Side-chain changes in a nanobody against a thiol-disulfide oxidoreductase

The target is a thiol-disulfide oxidoreductase from unclassified Bdellovibrionales, possibly one domain of it: MDKLTILYDGKCFMCENRVRHFLKLDKANVLTGQDYTQAEFDVSVYHLKMSDVDKYMHSIDSQGNVYQGIDTFIEIFKRIPKYKTLSRLLKLPLIKTIAQGFYHILAVYIRPRLPKRNCSKNVCQ

The starting nanobody is: QVQLQESGGGLVQAGGSLRLSCAASGSVSSIIVMGWYRQAPGKQREFVAISADLVNYYAGSVKGRFTISRDNAKNTVYLQMNSLEPEDTAVYYCNVIIKMDNYWGQGTQVTVSA

Co-folded model of the target and the binder:
């Protein structure tokens, strides 16, 4: 399995913990997490907009292909034996469409309204 | 326990070249992302270049002049800096990501004289 870099929100405790969980299960050491909220880092180097990266979780493989939303989770799950069956199910058109709908609702309407730990010194409360 | 050893900095005239090296040692497993950042006097630390396995990314200000490379057998990342300008004067820091943990070197001074 080729390597995958996950762009995650280090100011969001839940987001950070979710990625940490995946990395604990990554026995092949092919996953890494990049905190895109670091002041020195600029997502535009990956030809991405901050507004998109904040909306949906993104990942980048070793070839430079960019994945977002459910496709990021499919790519993560493919690399983790425990989740491999789930990745196969998520590729089925009906299941993927339903999961995309739930993910969109969570990402756009629910998650921005959840409390965050000090996700950014300038924006969290 | 991860240790980063940077080398290759120094004083050079404008238009010159330098090659920075950073070797990672200790409890290293699989290092996927390695990179270089810099901090000029009175400024914030800024991104210079990242090597994300097979694909490399550069800040716009250094694109075409700087080349990042790596030797995975030695866990070492390099920054070839050509056509150096006085604006490139800064402390250059190595950065390595292991899983989700960022490790930083002590920094190496690069000074470009007019």
């Amino acid at each position: 399995m080729d390597k995958l870099t996950i762009l995650y929100d280090g100011k969001c405790f839940m987001c950070e913990n979710r990625v940490r969980h995946f990395l604990k299960l990554d026995k092949a050491n092919v996953l890494t997490g990049q905190d895109y909220t670091q002041a020195e880092f600029d997502v535009s180097v990956y030809h991405l907009k901050m507004s998109d990266v904040d909306k949906y979780m993104h990942s980048i493989d070793s070839q430079g292909n960019v994945y977002q939303g459910i496709d990021t989770f499919i790519e993560i799950f493919k690399r983790i034996p425990k989740y491999k069956t789930l990745s196969r199910l998520l590729k089925l058109p009906l299941i993927k469409t339903i999961a995309q709908g739930f993910y969109h609702i969570l990402a756009v309407y629910i998650r921005p309204r959840l409390p965050k730990r000090n996700c950014s010194k300038n924006v969290c409360q | 326990q991860v240790q980063l050893q940077e080398s290759g900095g120094g004083l050079v005239q404008a238009g010159g070249s330098l090659r920075l090296s950073c070797a990672a040692s200790g409890s290293v497993s699989s290092i996927i992302v390695m990179g270089w950042y810099r901090q000029a006097p009175g400024k914030q630390r800024e991104f210079v270049a990242i090597s994300a396995d097979l694909v490399n990314y550069y800040a716009g200000s250094v694109k075409g002049r700087f080349t990042i490379s790596r030797d995975n057998a030695k866990n070492t990342v390099y920054l070839q800096m050509n056509s150096l300008e006085p604006e490139d004067t800064a402390v250059y820091y190595c950065n390595v990501i292991i899983k989700m943990d960022n490790y930083w070197g002590q920094g190496t001074q690069v000074t470009v004289s007019a």

Residues are numbered sequentially along each chain, not by an antibody scheme. The binder's CDR1 lies against target Lys3 and Asn29 to Thr32, while CDR2 meets target Phe41, Tyr46, Ser62 and Gln63. CDR3 reaches the target strand around Gly33 and the helix bearing Val19 and Leu23, and the framework touches target Glu40 and Val45. All structures and binding outcomes here are computed, not measured. Each mutant is made from and compared with the incumbent, the best design so far.

Binder Leu54 rests on target Ser62, Ile97 on target Gln34, and Met100 on target Tyr8, Glu16, Val19, Arg20 and Leu23. What do Leu54Tyr, Ile97Ser and Met100Tyr do together?

They bring a large predicted loss, with no reliable bound arrangement. A rigid ring may fit poorly where flexible methionine lay, and serine offers less packing surface than isoleucine, but no single change can be blamed.

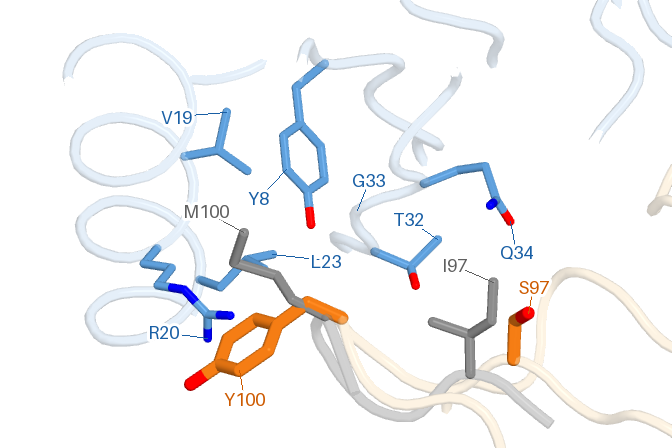
Met100Tyr and Ile97Ser, with old side chains gray, new ones orange, and target residues including Tyr8, Leu23 and Gln34 blue. In every panel, a dashed line is a polar contact in that particular model; some don't hold up in repeat predictions, and the text doesn't count them.

Binder Val28 has no lasting contact, Ser30 hydrogen-bonds to the backbone of target Asn29, and Leu54 touches target Ser62. How does a mutant with Val28Thr, Ser30Asp and Leu54Asn fare?

It is predicted to bind better and becomes the incumbent. Thr28 makes no steady contact, Asp30 grazes target Lys3 and Asn29, and Asn54 grazes Ser62. Target Thr32 gains packing from binder Ile97 but loses a hydrogen bond from Lys99. An acid near Lys3 may help, though these light contacts explain little.

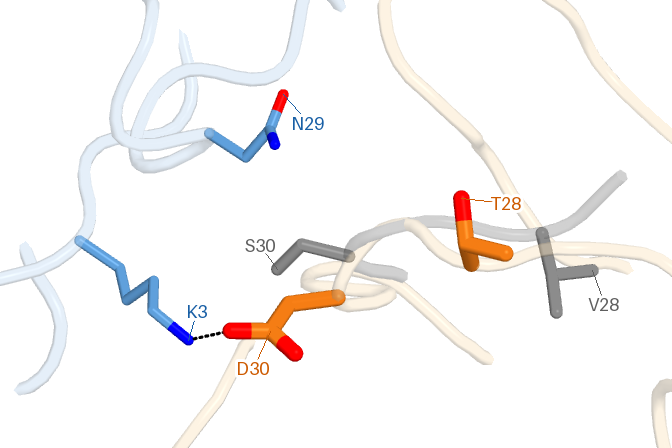
Ser30Asp and Val28Thr with target Lys3 and Asn29.

In CDR1, Ile32 sits against target Lys3, Val30, Leu31 and Thr32. What follows from Ile32Thr?

The change is predicted to weaken binding and is dropped. The new threonine keeps Lys3 and hydrogen-bonds to target Thr32, but leaves Val30 and Leu31. A hydroxyl probably suits this partly nonpolar patch less well than hydrocarbon does.

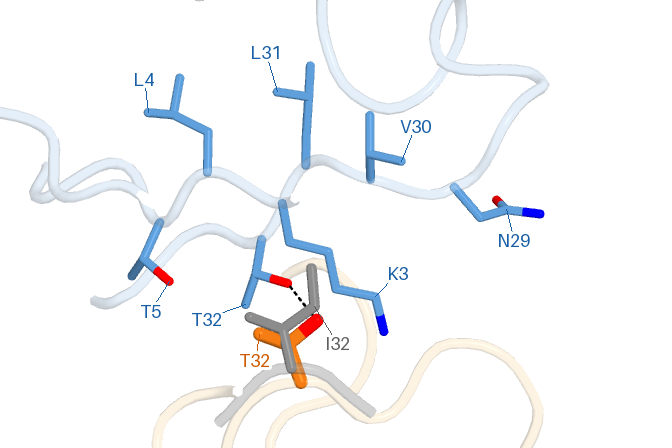
Ile32Thr with target Lys3, Val30, Leu31 and Thr32.

Also in CDR1, Ser29 brushes target Asn29, and Val33 brushes target Thr5 and Thr32. What is the effect of Ser29Asp with Val33Phe?

The mutant is predicted to bind far worse and cannot be placed with confidence. Phenylalanine may be too bulky beside the target's strands, although the aspartate could also contribute.

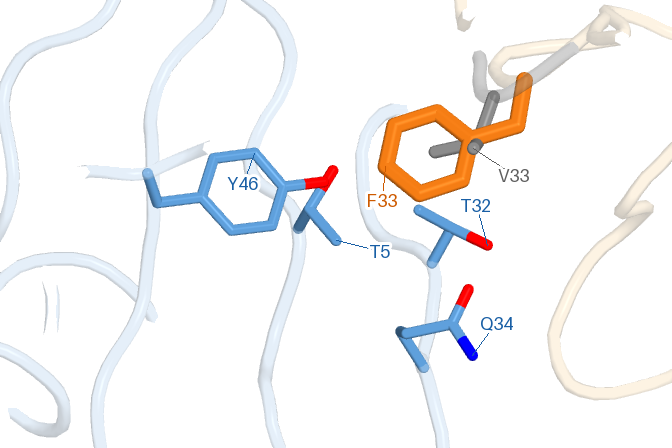
Val33Phe with target Thr5, Thr32, Gln34 and Tyr46.

In CDR2, Asn54 just reaches target Ser62, and Val55 lies on target Gln63. What happens with Asn54Leu and Val55Ala?

The predicted loss is large, and no dependable complex emerges. Since the starting design accommodates Leu54, suspicion falls on the shortened side chain at 55, but that change is not tested alone.

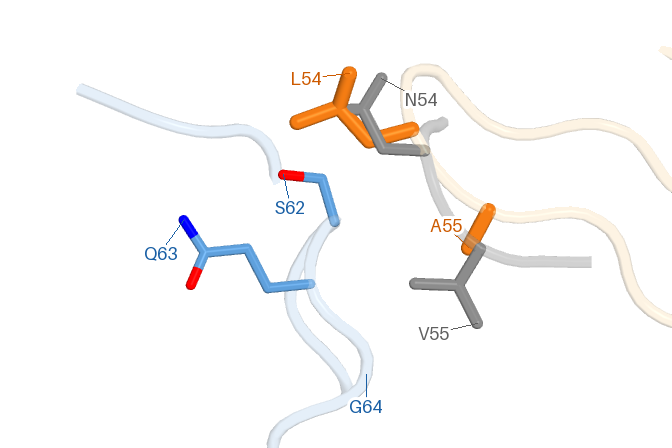
Val55Ala and Asn54Leu with target Ser62, Gln63 and Gly64.

Binder Val33 has only light contact with target Thr5 and Thr32. What does Val33Ala do by itself?

It is predicted to weaken binding greatly, leaving the binder's placement uncertain. Such light contacts do not account for this. The branched valine may fill a small space or support the shape of CDR1.

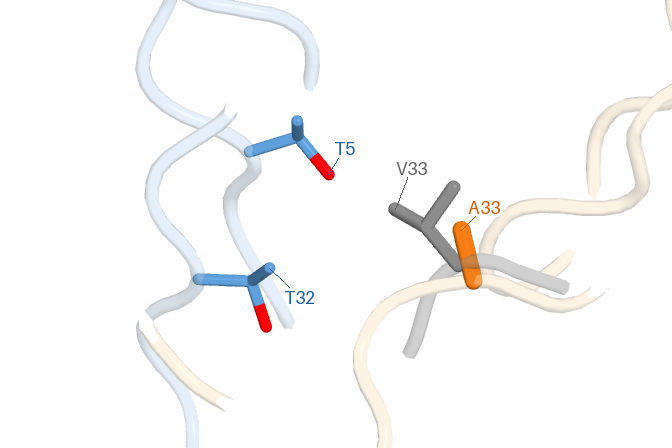
Val33Ala laid onto the earlier design's pose, with target Thr5 and Thr32.

Binder Asp30 grazes target Lys3 and Asn29, Ala52 has no steady partner, and Asp53 touches target Lys3 and Ser62 close to the like-charged Asp2. How do Asp30Arg, Ala52Gln and Asp53Asn fare?

Together they give a predicted loss, so the incumbent stays. Gln52 hydrogen-bonds to target Thr5 and the backbone of Ile60, Asn53 keeps only Ser62, and Arg30 brings positive charge near Lys3. Removing acids and adding a base around that lysine plausibly outweighs the new bonds.

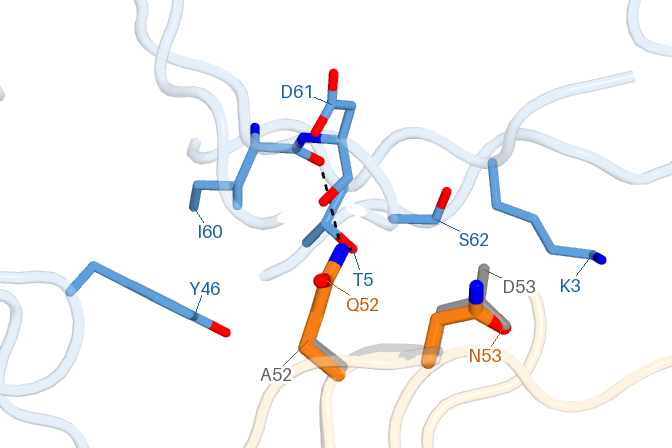
Ala52Gln and Asp53Asn with target Lys3, Thr5, Ile60 and Ser62.

Binder Ile32 covers target Lys3 and Val30 to Thr32, Val33 skims target Thr5 and Thr32, and Tyr57 leans on target Tyr46. What comes of Ile32Leu, Val33Gln and Tyr57Val?

This mutant is predicted to bind far worse, without a trustworthy bound structure. Altered branching at 32, a longer polar group at 33 and removal of the ring at 57 could each play a part.

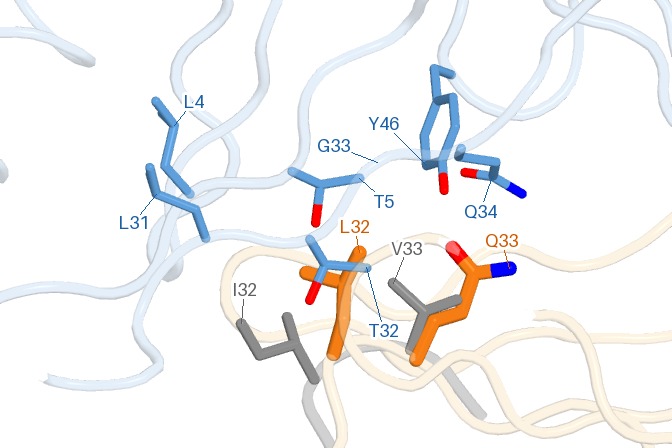
Ile32Leu and Val33Gln laid onto the earlier design's pose, with target Thr5, Leu31, Thr32 and Gln34.

Binder Asp30 sits at the edge of target Lys3 and Asn29, while Asn102 in CDR3 has no regular contact. What do Asp30Glu and Asn102Leu bring?

They bring a predicted gain, and both are carried forward. Glu30 forms a salt bridge with target Lys3, Leu102 packs against target Gln38, and binder Asp53 adds a hydrogen bond to Ser62. Glutamate's extra methylene probably lets its charge reach the lysine, though either change may be responsible for the gain.

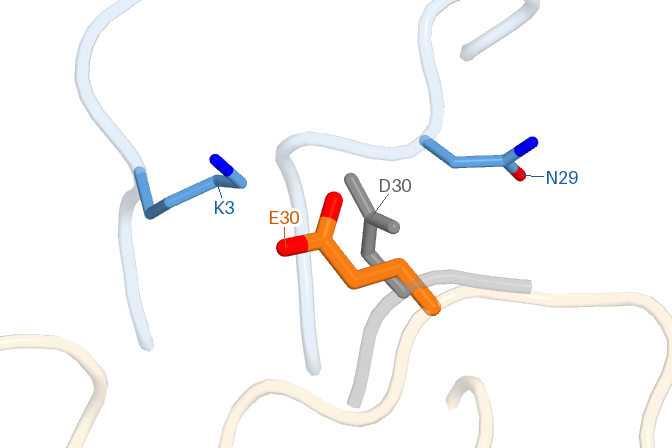
Asp30Glu with target Lys3 and Asn29.

In this incumbent, Val33 sits more closely against target Thr5 and Thr32. How does Val33Ala fare here?

Again there is a large predicted loss and no well-defined placement. The same result in two backgrounds suggests that valine's methyl groups supply something the added contacts elsewhere cannot replace.

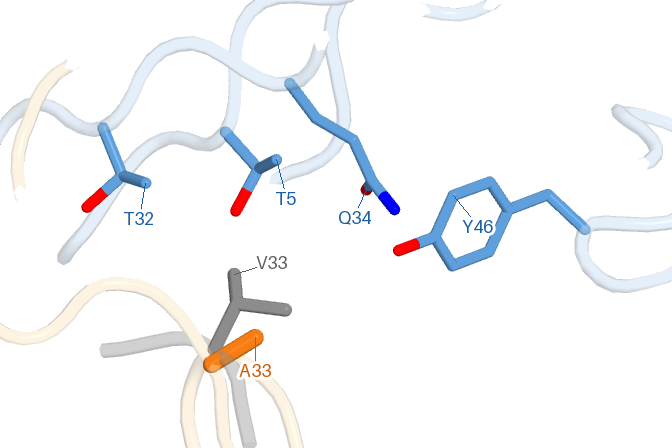
Val33Ala laid onto the earlier design's pose, with target Thr5, Thr32, Gln34 and Tyr46.

Binder Ile32 still meets target Lys3, Val30, Leu31 and Thr32. What does Ile32Val do?

Predicted binding is about unchanged, and the incumbent keeps isoleucine. Valine retains only Lys3, while binder Val33 loses target Thr5 and Asp53 loses its hydrogen bond to Ser62. The thinner contacts do not explain the tie, but a branched aliphatic side chain may be enough here.

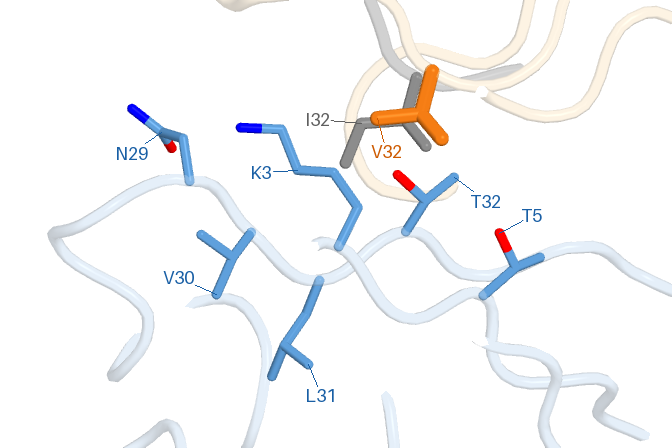
Ile32Val with target Lys3, Val30, Leu31 and Thr32.

In CDR2, Tyr57 rests against Tyr46 of a target helix. What is the result of Tyr57Met?

The mutant is predicted to bind worse and is set aside. Methionine touches target Val45 and Tyr46, and the backbone of binder Glu30 gains a hydrogen bond to Asn29, but binder Val55 leaves Gln63. A flexible chain may brace CDR2 less well than a flat ring.

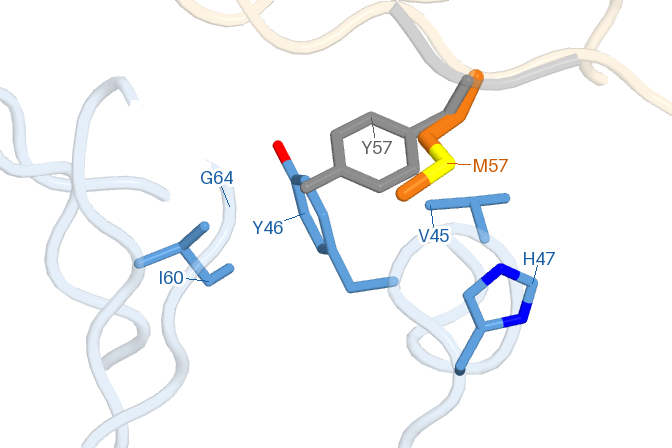
Tyr57Met with target Val45, Tyr46 and His47.

With binder Ile32 lying on target Lys3 and Val30 to Thr32, what happens with Ile32Tyr?

It is predicted to weaken binding, so isoleucine stays. Tyrosine keeps Lys3 and hydrogen-bonds to the backbone of target Asn29, but gives up the other packing. Valine loses that packing at no evident cost, so the likelier cause is tyrosine's bulk or, as with threonine, its polar hydroxyl.

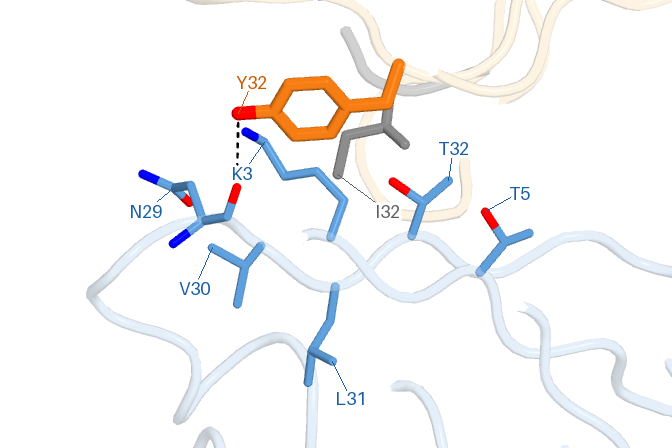
Ile32Tyr with target Lys3, Asn29, Val30 and Thr32.

In CDR3, Ile97 lies across target Thr32 and Gln34. What follows from Ile97Asn?

A large predicted loss follows. Asparagine hydrogen-bonds to target Gln34 and the backbone of Gly33, but the isoleucine's packing is gone and binder Val33 loses Thr5. The new bonds probably fail to repay the cost of taking an amide out of water and losing nonpolar cover on the strand.

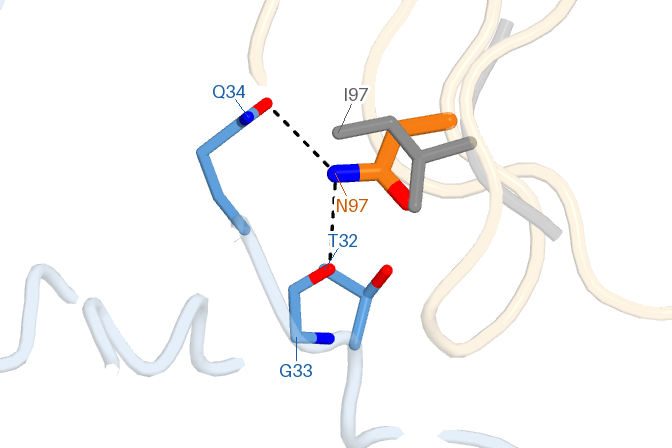
Ile97Asn with target Thr32, Gly33 and Gln34.

In CDR2, Ala52 now makes glancing contact with target Thr5. How does Ala52Leu fare?

It is predicted to strengthen binding and joins the incumbent. Leucine reaches target Tyr46 and Ile60, binder Met100 regains contact with Glu16, and Asp53 loses its hydrogen bond to Ser62. Leucine probably fills a nonpolar space that alanine leaves open.

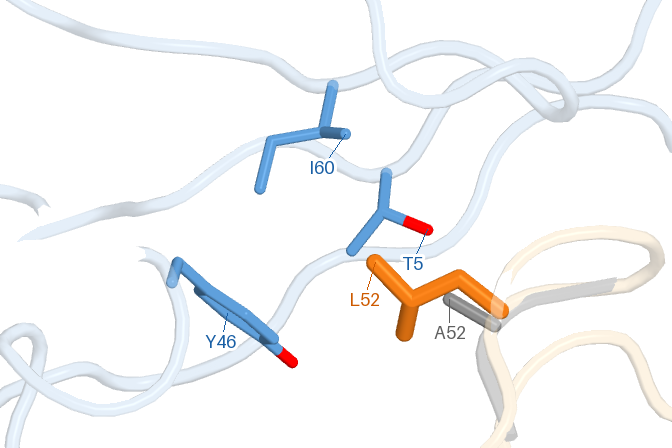
Ala52Leu with target Thr5, Tyr46 and Ile60.

Binder Tyr57 now contacts both Tyr46 and His47 of the target. What does Tyr57Asn do?

The mutant is predicted to bind far worse. Asparagine hydrogen-bonds to target His47 and the backbone of Val45 but abandons Tyr46, and binder Val33, Asp53 and Val55 each lose packing. Taken with the milder result for methionine, this suggests that a broad nonpolar surface matters here, preferably a ring.

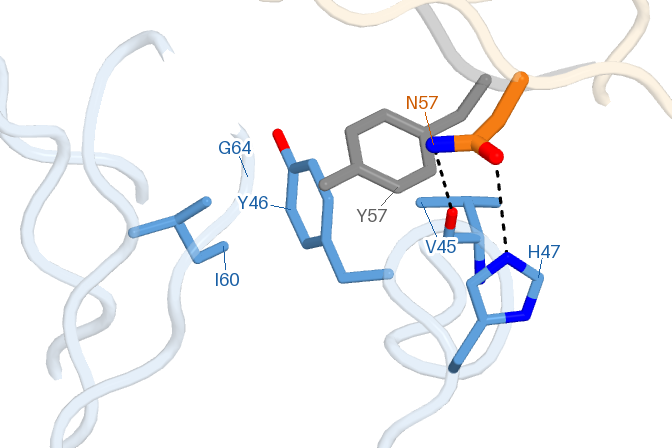
Tyr57Asn with target Val45, Tyr46 and His47.

The best design carries Val28Thr, Ser30Glu, Ala52Leu, Leu54Asn and Asn102Leu relative to the start. Its interface is modelled with confidence, and it is predicted to bind far better than the starting nanobody.

Its sequence is: QVQLQESGGGLVQAGGSLRLSCAASGSTSEIIVMGWYRQAPGKQREFVAISLDNVNYYAGSVKGRFTISRDNAKNTVYLQMNSLEPEDTAVYYCNVIIKMDLYWGQGTQVTVSA

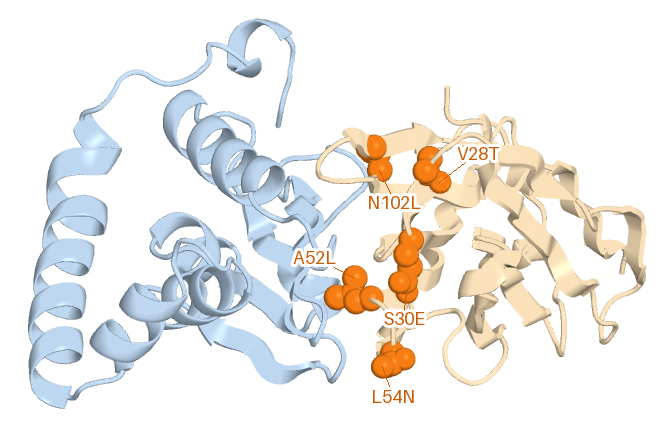
The whole final complex, with the target pale blue, the binder pale orange, and side chains that differ from the start as orange spheres.

Against this target, the predictions favor well-fitted nonpolar side chains: isoleucine or valine at binder position 32, valine at 33 beside target Thr5 and Thr32, and isoleucine at 97 over target Thr32 and Gln34. Around target Tyr46, they favor leucine at 52 and tyrosine at 57. Glutamate at 30 near target Lys3 and leucine at 102 on target Gln38 are favored as a pair. The best design also keeps Val55 by target Gly64, Lys99 paired with the backbone of target Gly33, Met100 against the helix, and framework contacts with target Glu40 and Val45, though none is tested alone.

The predictions argue against shrinking position 33 to alanine and against trading packing for hydrogen bonds at 32, 57 or 97. Less certainly, because the evidence comes from combined changes, they disfavor positive charge near target Lys3 and bulky rings at 33 or 100.